Antibody substitutions against a bacterial dinitrogenase iron-molybdenum cofactor biosynthesis protein

The target, a dinitrogenase iron-molybdenum cofactor biosynthesis protein or one domain of it, has this sequence: MKVAVTSNDGTLQGAVDERFGRCKKLVVYDIGTKAVEVIDNKANMGMAQGAGIQTAQNVVNAGAKTVISGHFGPKAFQVLKAAGIEIYSVANVTVGEAIQRFEQGQLKRLDGADVDSHW

The starting antibody Fv, numbered sequentially along each chain, is: VH: EVQLVESGGGLVQPGGSLRLSCAASGFPLSNGFAHWVRQAPGKGLEWVGWIIPDFGLTNYADSVKGRFTISADTSKNTAYLQMNSLRAEDTAVYYCARKVLTRSRRTGTTTYSRYWGQGTLVTVSS VL: DIQMTQSPSSLSASVGDRVTITCRASQDIRSKLAWYQQKPGKAPKLLIYSASRLQSGVPSRFSGSGSGTDFTLTISSLQPEDFATYYCQQKYSTKPTFGQGTKVEIK

Predicted starting complex, target first:
């Protein structure tokens, strides 16, 4: 299972980027293998519209089932929920700490626990 | 009545291109996912990709990523599969499938149904 | 990607038999599993969704069970119209993969 975390600098030691749609990078962490992939998201930072959808497309392309960020715009939230991606919020933590809290079941889902099928 | 009808299949040479259509009737295509699923002759089902028409969000199987593109035109209630750089292993019946939400006005109950088209055959051969 | 492995690949059975087909996921998919029936020359038909919920219009002799990685489709008393190929599909990940299929043949 892969988790995408919005990131300021692409490192586990760096801060979670508070903005989902306009984040600088995505850190994609594989819970099973411990592998880390970093995806550049700079093209979406300057978009007047649609940054949340394009960042959600990057999450899907990375194969992530889960996303962790600080804040999600209304459209970004709708897109991620429609795609069946689990949504978590954190504040003032590193990427590594966000992943650790997720693995320990310490984060609350923003999209609720509803298991509506995207099929 | 709800229908999905695939079209655009046929014979094409390796390296060629083909565009499949999935016309929906009796429900709006923009209401959820549209999937493409294929089945090679005598083989099992293989998921190809999906689109969420409302957002243009897509995903693809690794076997077709970079060669196939899924799109939708909600004004025509139709999803498309653009297939480029076709290979012999792409030979299959291509189905479209989707969830349809139905709400009873009498009971207010919402039910989900999954509909499949009849399939359209694509043959990639010299 | 999540691999789905069905067992057996094929089986022969008589009308009235209890038939059990299994599906194993390569990782935990919770209950996000569907079962389909496909007859020759036809599109697949949804039987079971969310591992155990019977789709509307599907006979009650069909049932599904399991969660996590191990799932079972059961036909309690096989009927002549049930000779078909059965597929499982996980709907947990953003790439909803199928099992390889199980062919149920008349004995």
């Amino acid at each position: 299972m892969k988790v995408a975390v919005t990131s300021n600098d692409g490192t586990l030691q760096g801060a979670v980027d508070e903005r989902f749609g306009r984040c600088k990078k995505l850190v994609v962490y594989d819970i099973g293998t411990k592998a880390v992939e970093v995806i550049d998201n700079k093209a979406n930072m300057g978009m007047a519209q649609g940054a949340g959808i394009q960042t959600a497309q990057n999450v899907v392309n990375a194969g992530a089932k889960t996303v962790i960020s600080g804040h999600f715009g209304p459209k970004a939230f709708q897109v991620l929920k429609a795609a069946g991606i689990e949504i978590y919020s954190v504040a003032n933590v590193t990427v590594g700490e966000a992943i650790q809290r997720f693995e320990q079941g310490q984060l609350k889902r923003l999209d609720g626990a509803d298991v509506d099928s995207h099929w | 009545e709800v229908q999905l009808v695939e079209s655009g299949g046929g014979l094409v040479q390796p390296g060629g291109s083909l565009r499949l259509s999935c016309a929906a009737s009796g429900f709006p295509l923009s209401n959820g996912f549209a999937h493409w699923v294929r089945q090679a002759p005598g083989k099992g089902l293989e998921w190809v990709g999906w689109i969420i028409p409302d957002f243009g969000l897509t995903n693809y199987a690794d076997s077709v990523k970079g060669r196939f593109t899924i799109s939708a035109d909600t004004s025509k209630n139709t999803a498309y599969l653009q297939m480029n750089s076709l290979r012999a292993e792409d030979t299959a019946v291509y189905y479209c499938a989707r969830k349809v939400l139905t709400r009873s006005r009498r009971t207010g109950t919402t039910t989900y149904s999954r509909y499949w088209g009849q399939g359209t055959l694509v043959t990639v051969s010299s | 990607d999540i691999q789905m492995t069905q067992s057996p690949s094929s089986l022969s059975a008589s009308v009235g038999d209890r038939v059990t087909i299994t599906c194993r996921a390569s990782q935990d998919i919770r209950s996000k599993l569907a079962w389909y029936q496909q007859k020759p020359g036809k599109a697949p038909k949804l039987l079971i969704y969310s591992a155990s919920r019977l789709q509307s219009g599907v006979p009650s002799r069909f049932s599904g069970s399991g969660s996590g990685t191990d799932f079972t489709l059961t036909i309690s008393s096989l009927q002549p119209e049930d000779f078909a190929t059965y597929y499982c599909q996980q709907k947990y990940s953003t790439k909803p993969t199928f099992g390889q299929g199980t062919k149920v043949e008349i004995k």

All structures and changes in binding here are computed predictions, not measurements.

In what direction, if any, would heavy G56Q/L57N with light K91Y move binding to the target? Sharply downward, by prediction. In the starting design, heavy L57 in CDR-H2 rests on the target's A56, Q57, V60 and V79, heavy G56 grazes target Q57, and light K91 lies against target W119. The candidate cannot be placed reliably, so its contacts are unknown. A polar asparagine may suit that largely nonpolar patch poorly, but any of the substitutions could be responsible. The starting design remains the current lead.

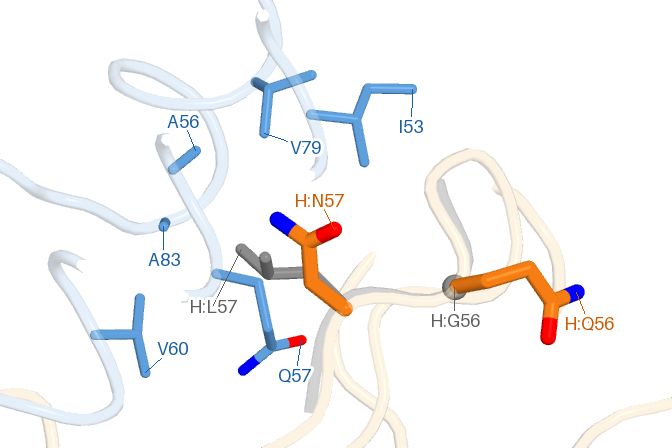
Heavy G56Q/L57N is laid onto the earlier design's pose near target A56, Q57, V60 and V79, with old side chains gray, new ones orange and target residues blue. Only one of the repeated predictions is pictured each time, with dashes for its possible hydrogen bonds; only those that persist from model to model count as bonds in the text.

Does the variant with heavy L57V and light Y92F represent an improvement in binding? Yes, a predicted improvement. The shorter valine keeps target Q57 and V79 but gives up A56 and V60. Its neighbors adjust: heavy W50 reaches target A83, heavy F55 reaches I53, and heavy I52 gains V79, while contacts from I52 to A82 and A83 and from F55 to A82 disappear. In CDR-L3, light F92 still lies against target K65 and adds a backbone hydrogen bond to it. Either substitution could supply the gain, and both carry forward in the current lead.

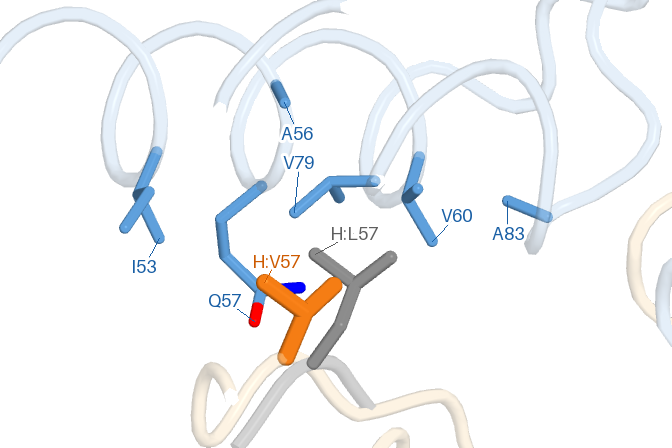
Heavy L57V is shown with target A56, Q57, V60 and V79.

What happens to affinity when heavy F33P/T111N and light K32Y are introduced? Predicted affinity rises. In CDR-L1, light K32 forms a salt bridge with target D114 but sits near the like-charged K65. Tyrosine, which only brushes target K65 and E86, removes both attraction and repulsion, possibly a favorable trade. Heavy P33 in CDR-H1 keeps target A82 and loses H118, while heavy 111 has no lasting contact before or after. Heavy I52 regains target A82 and A83, and light S93 loses a backbone hydrogen bond to target H118. The credit cannot be divided, and all three substitutions join the current lead.

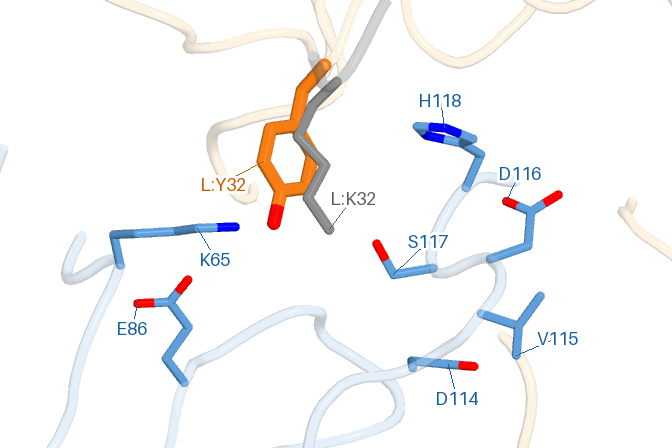
Light K32Y is shown with target K65, E86 and D114.

Suppose heavy H35W/R114N and light Y49L were introduced. What would happen to binding? It is predicted to weaken, so the current lead stays. Heavy R114 in CDR-H3 lies against target W119 and hydrogen-bonds to its backbone, and the shorter asparagine does neither. Heavy W35 still touches W119 and heavy W50 joins it, but heavy A97, heavy W116 and light Q89 lose hold, suggesting a disturbed pocket around this tryptophan. Light 49 touches target D116 either way.

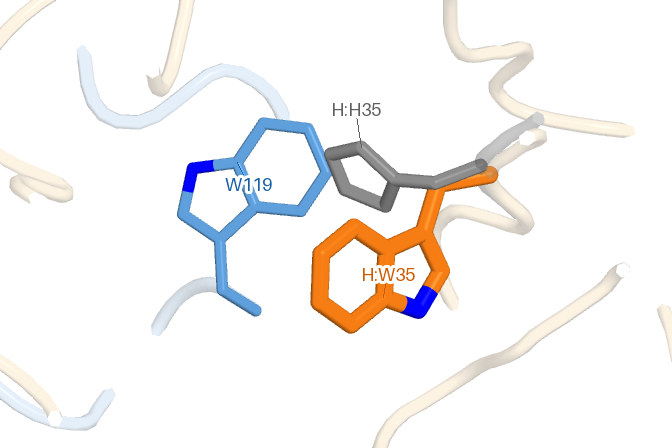
Heavy H35W is shown with target W119.

Which way, if any, would heavy F55Q/K99M with light S50F move binding? Far downward, in the prediction. Heavy F55 spreads its ring across target I53, K75, Q78 and V79, all in helices, whereas glutamine keeps only I53 and V79. In CDR-H3, heavy M99 retains target H118 but loses the lysine's contact with W119. The binder shifts, and heavy A97, heavy W116 and light Q89 also leave W119. Light F50 newly touches target V115, apparently too little to compensate. The candidate is dropped.

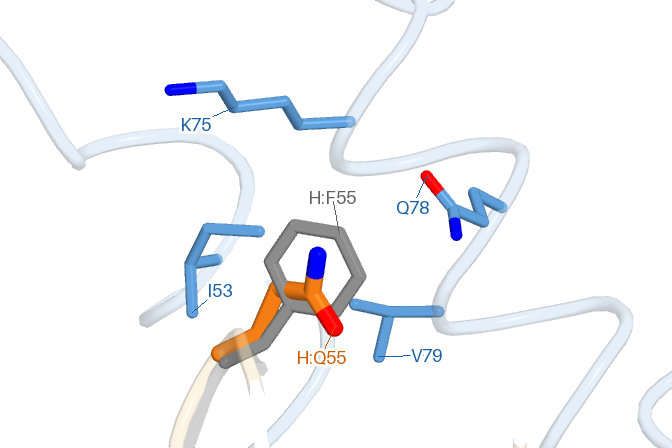
Heavy F55Q is shown with target I53, K75, Q78 and V79.

Is heavy F55L with light R30S/S50L an improvement? No, it is a large predicted regression, and the current lead stands. Light S30 in CDR-L1 cannot make the arginine's salt bridge to target E86, a plausible cost. Heavy L55 reaches the same target residues as phenylalanine, though perhaps less snugly without a flat ring, and heavy I52 loses target A83. Light L50 adds a contact with target V115.

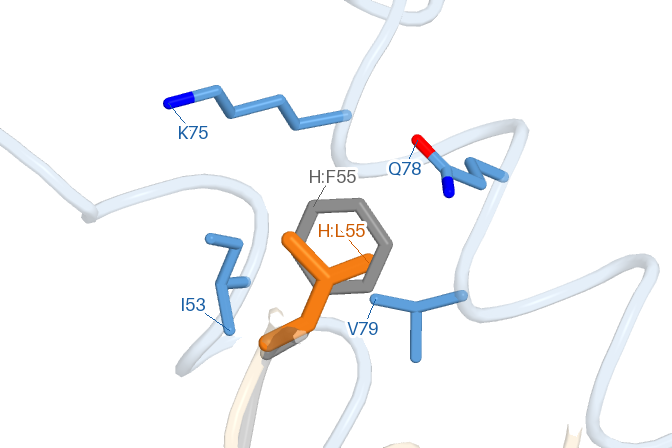
Heavy F55L is shown with target I53, K75, Q78 and V79.

What happens to affinity with heavy N59F/R114K and light Y49F? Computed affinity falls. Heavy K114 preserves the positive charge and the contact with target W119 but loses the hydrogen bond to its backbone, hinting that arginine's geometry matters. Heavy 59 touches target V60 as either residue, and light 49, without its hydroxyl, now only grazes target D116. Light F98 gains target W119 while light F92 loses target M1. None of these substitutions is kept.

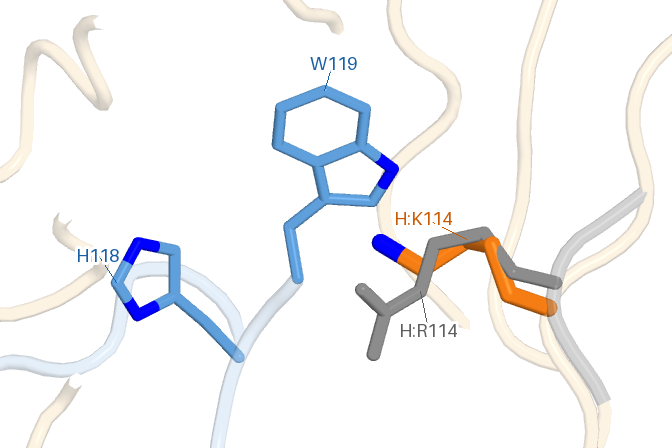
Heavy R114K is shown with target H118 and W119.

Suppose heavy F55W/Y112I were introduced. How would binding respond? It is expected to weaken. Despite its larger ring, heavy W55 touches only target I53 and V79, losing K75 and Q78, so shape may matter more here than bulk. In CDR-H3, heavy I112 gives up the tyrosine's contact with target D116. Either loss could explain the decline, and the current lead is unchanged.

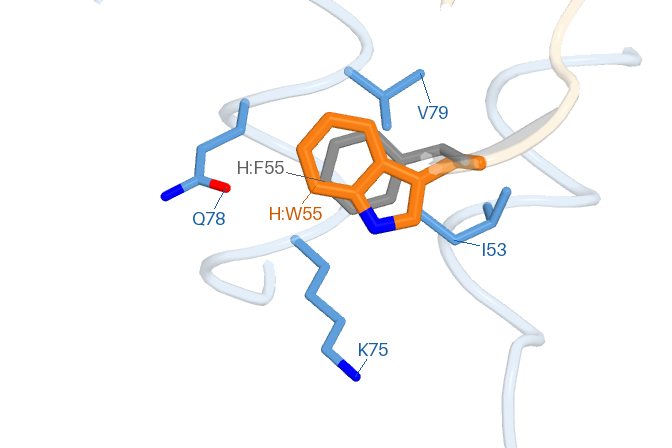
Heavy F55W is shown with target I53, K75, Q78 and V79.

In what direction, if any, would light S50Q/F92E move binding? Predicted binding stays about where it is. Light E92 forms a salt bridge with target K65 but loses the backbone hydrogen bond to it and the contact with target M1. Light R30 now sits near the like-charged K65, and light Q50 in CDR-L2 reaches target V115. The gains and losses may roughly cancel, and the current lead is retained.

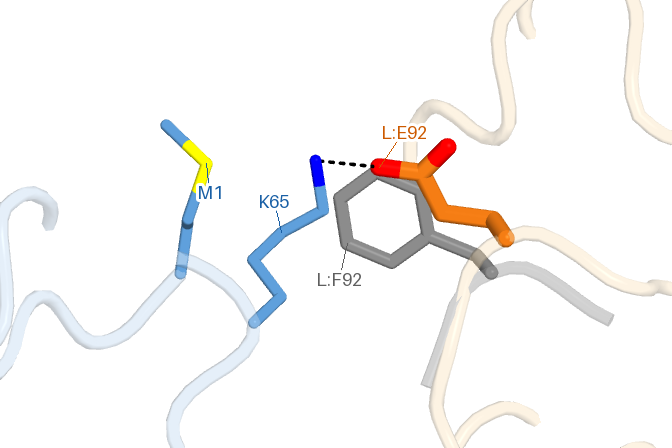
Light F92E is shown with target M1 and K65.

Does heavy F55L/V57A with light R53G improve binding? No, the prediction is a large regression. Heavy A57 keeps target V79 but loses Q57, heavy L55 again keeps the phenylalanine's partners, and heavy I52 again loses target A83. Light G53 gives up only a glancing touch on target V115. Smaller side chains may leave the helical surface loosely covered. Light K91 gains a salt bridge to target D116 and a backbone hydrogen bond to H118, but these do not rescue the candidate, which is set aside.

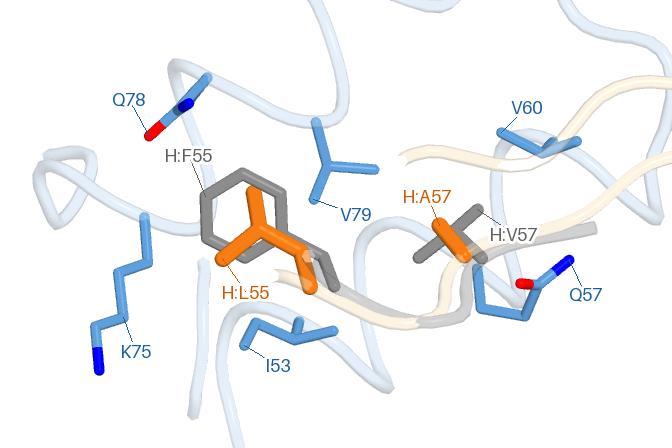
Heavy F55L/V57A is shown with target I53, Q57, K75, Q78 and V79.

What happens to affinity when heavy V57Y/A97V is introduced? Predicted affinity falls steeply, leaving the current lead in place. There, heavy V57 sits against target Q57 and V79, and heavy A97 against target W119. Both substitutions add bulk at points of contact, so crowding is plausible, but no dependable bound structure emerges to show it.

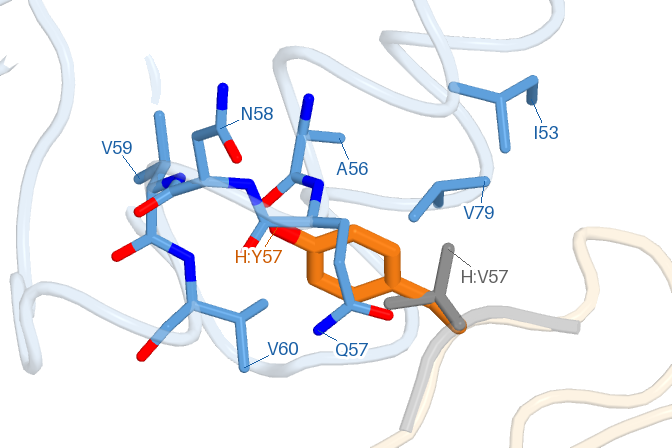
Heavy V57Y is laid onto the earlier design's pose near target Q57, V60 and V79.

Suppose heavy F55I/V57D were introduced. What would become of binding? It is predicted to weaken greatly. Isoleucine removes the ring that covers target I53, K75, Q78 and V79, while aspartate would put a charge beside the nonpolar V79, where shedding water is probably costly. This remains inference, because the candidate's placement is too uncertain to reveal new contacts. Neither substitution carries forward.

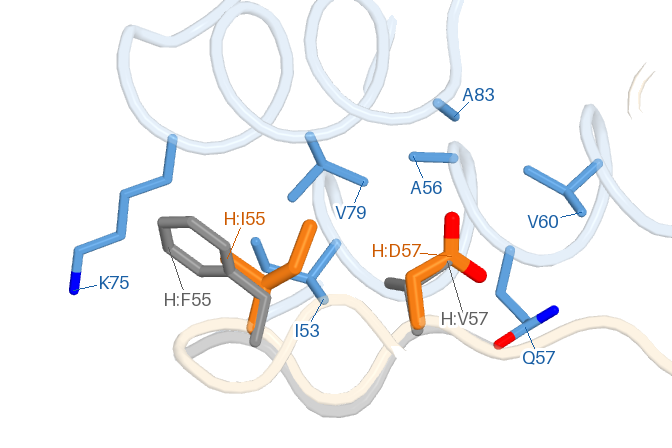
Heavy F55I/V57D is laid onto the earlier design's pose near target I53, Q57, K75 and V79.

Which way, if any, would light R30K/Y32F move binding? Downward, by prediction, so the current lead stays. Light K30 keeps the salt bridge with target E86, and light F32 trades slight contact with target K65 and E86 for firmer contact with D114 and V115. Heavy K99 also gains a hydrogen bond to the backbone of target D116. These contacts do not explain the decline.

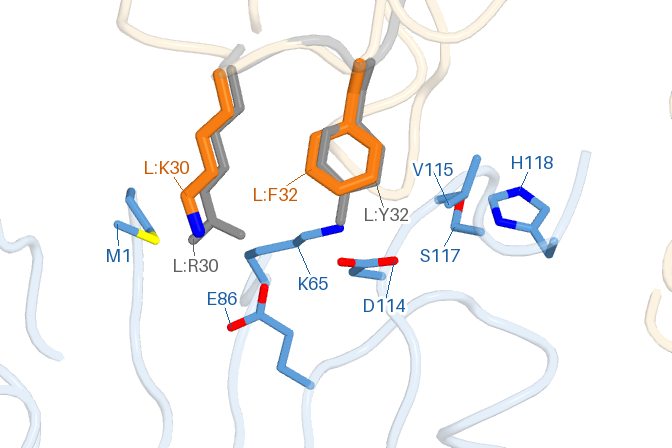
Light R30K/Y32F is shown with target K65, E86, D114 and V115.

Does heavy W50M/V57L with light T94M represent an improvement? No, a predicted regression. Heavy W50 in CDR-H2 covers target V60 and A83, whereas methionine makes no lasting contact. Heavy L57 recovers target A56 and V60, and light M94 in CDR-L3 extends from target I85 to V60 and A83. However, heavy P33 loses target A82, heavy I52 loses V79 and light F92 no longer rests against K65. Flexible chains may be a poor replacement for the broad ring. The candidate is not adopted.

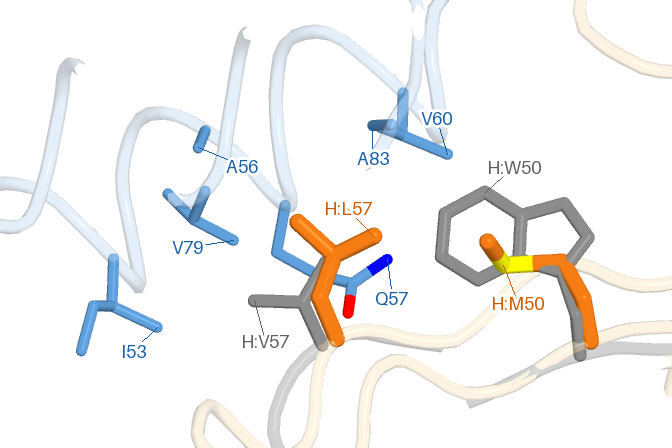
Heavy W50M/V57L is shown with target A56, Q57, V60, V79 and A83.

The best design overall carries heavy F33P/L57V/T111N and light K32Y/Y92F. It has a confidently modelled interface and is predicted to bind far better than the start. Its sequence is: VH: EVQLVESGGGLVQPGGSLRLSCAASGFPLSNGPAHWVRQAPGKGLEWVGWIIPDFGVTNYADSVKGRFTISADTSKNTAYLQMNSLRAEDTAVYYCARKVLTRSRRTGTTNYSRYWGQGTLVTVSS VL: DIQMTQSPSSLSASVGDRVTITCRASQDIRSYLAWYQQKPGKAPKLLIYSASRLQSGVPSRFSGSGSGTDFTLTISSLQPEDFATYYCQQKFSTKPTFGQGTKVEIK

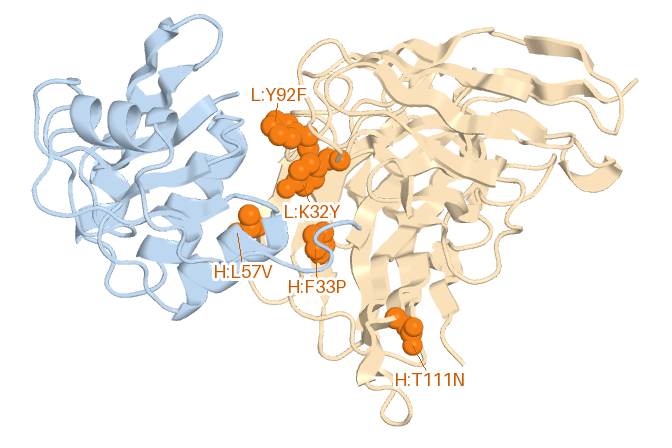
The final complex is shown with the target pale blue, the binder pale orange and side chains that differ from the start as orange spheres.

What does this target want from a binder? Because the substitutions come in groups, lessons about single positions are inferences. On the helical surface formed by target I53, Q57, V60, K75, Q78, V79, A82 and A83, the predictions favor nonpolar side chains of particular shapes: tryptophan at heavy 50, isoleucine at heavy 52, phenylalanine at heavy 55 and a compact valine at heavy 57. Every candidate that replaces heavy F55 or V57 fares worse, whether the newcomer is smaller, larger or more polar.

Around target W119, the predictions favor keeping the pocket formed by heavy H35, A97, K99, R114 and W116 and light Q89 and K91, with arginine at heavy 114 supplying a hydrogen bond. They also favor light R30 opposite target E86, an uncharged tyrosine at light 32 and phenylalanine at light 92 against target K65, although glutamate there appears tolerated alongside light S50Q. They argue against adding bulk at heavy 35 or 97, and against giving up established contacts to reach target V115, which brings no predicted gain in any candidate.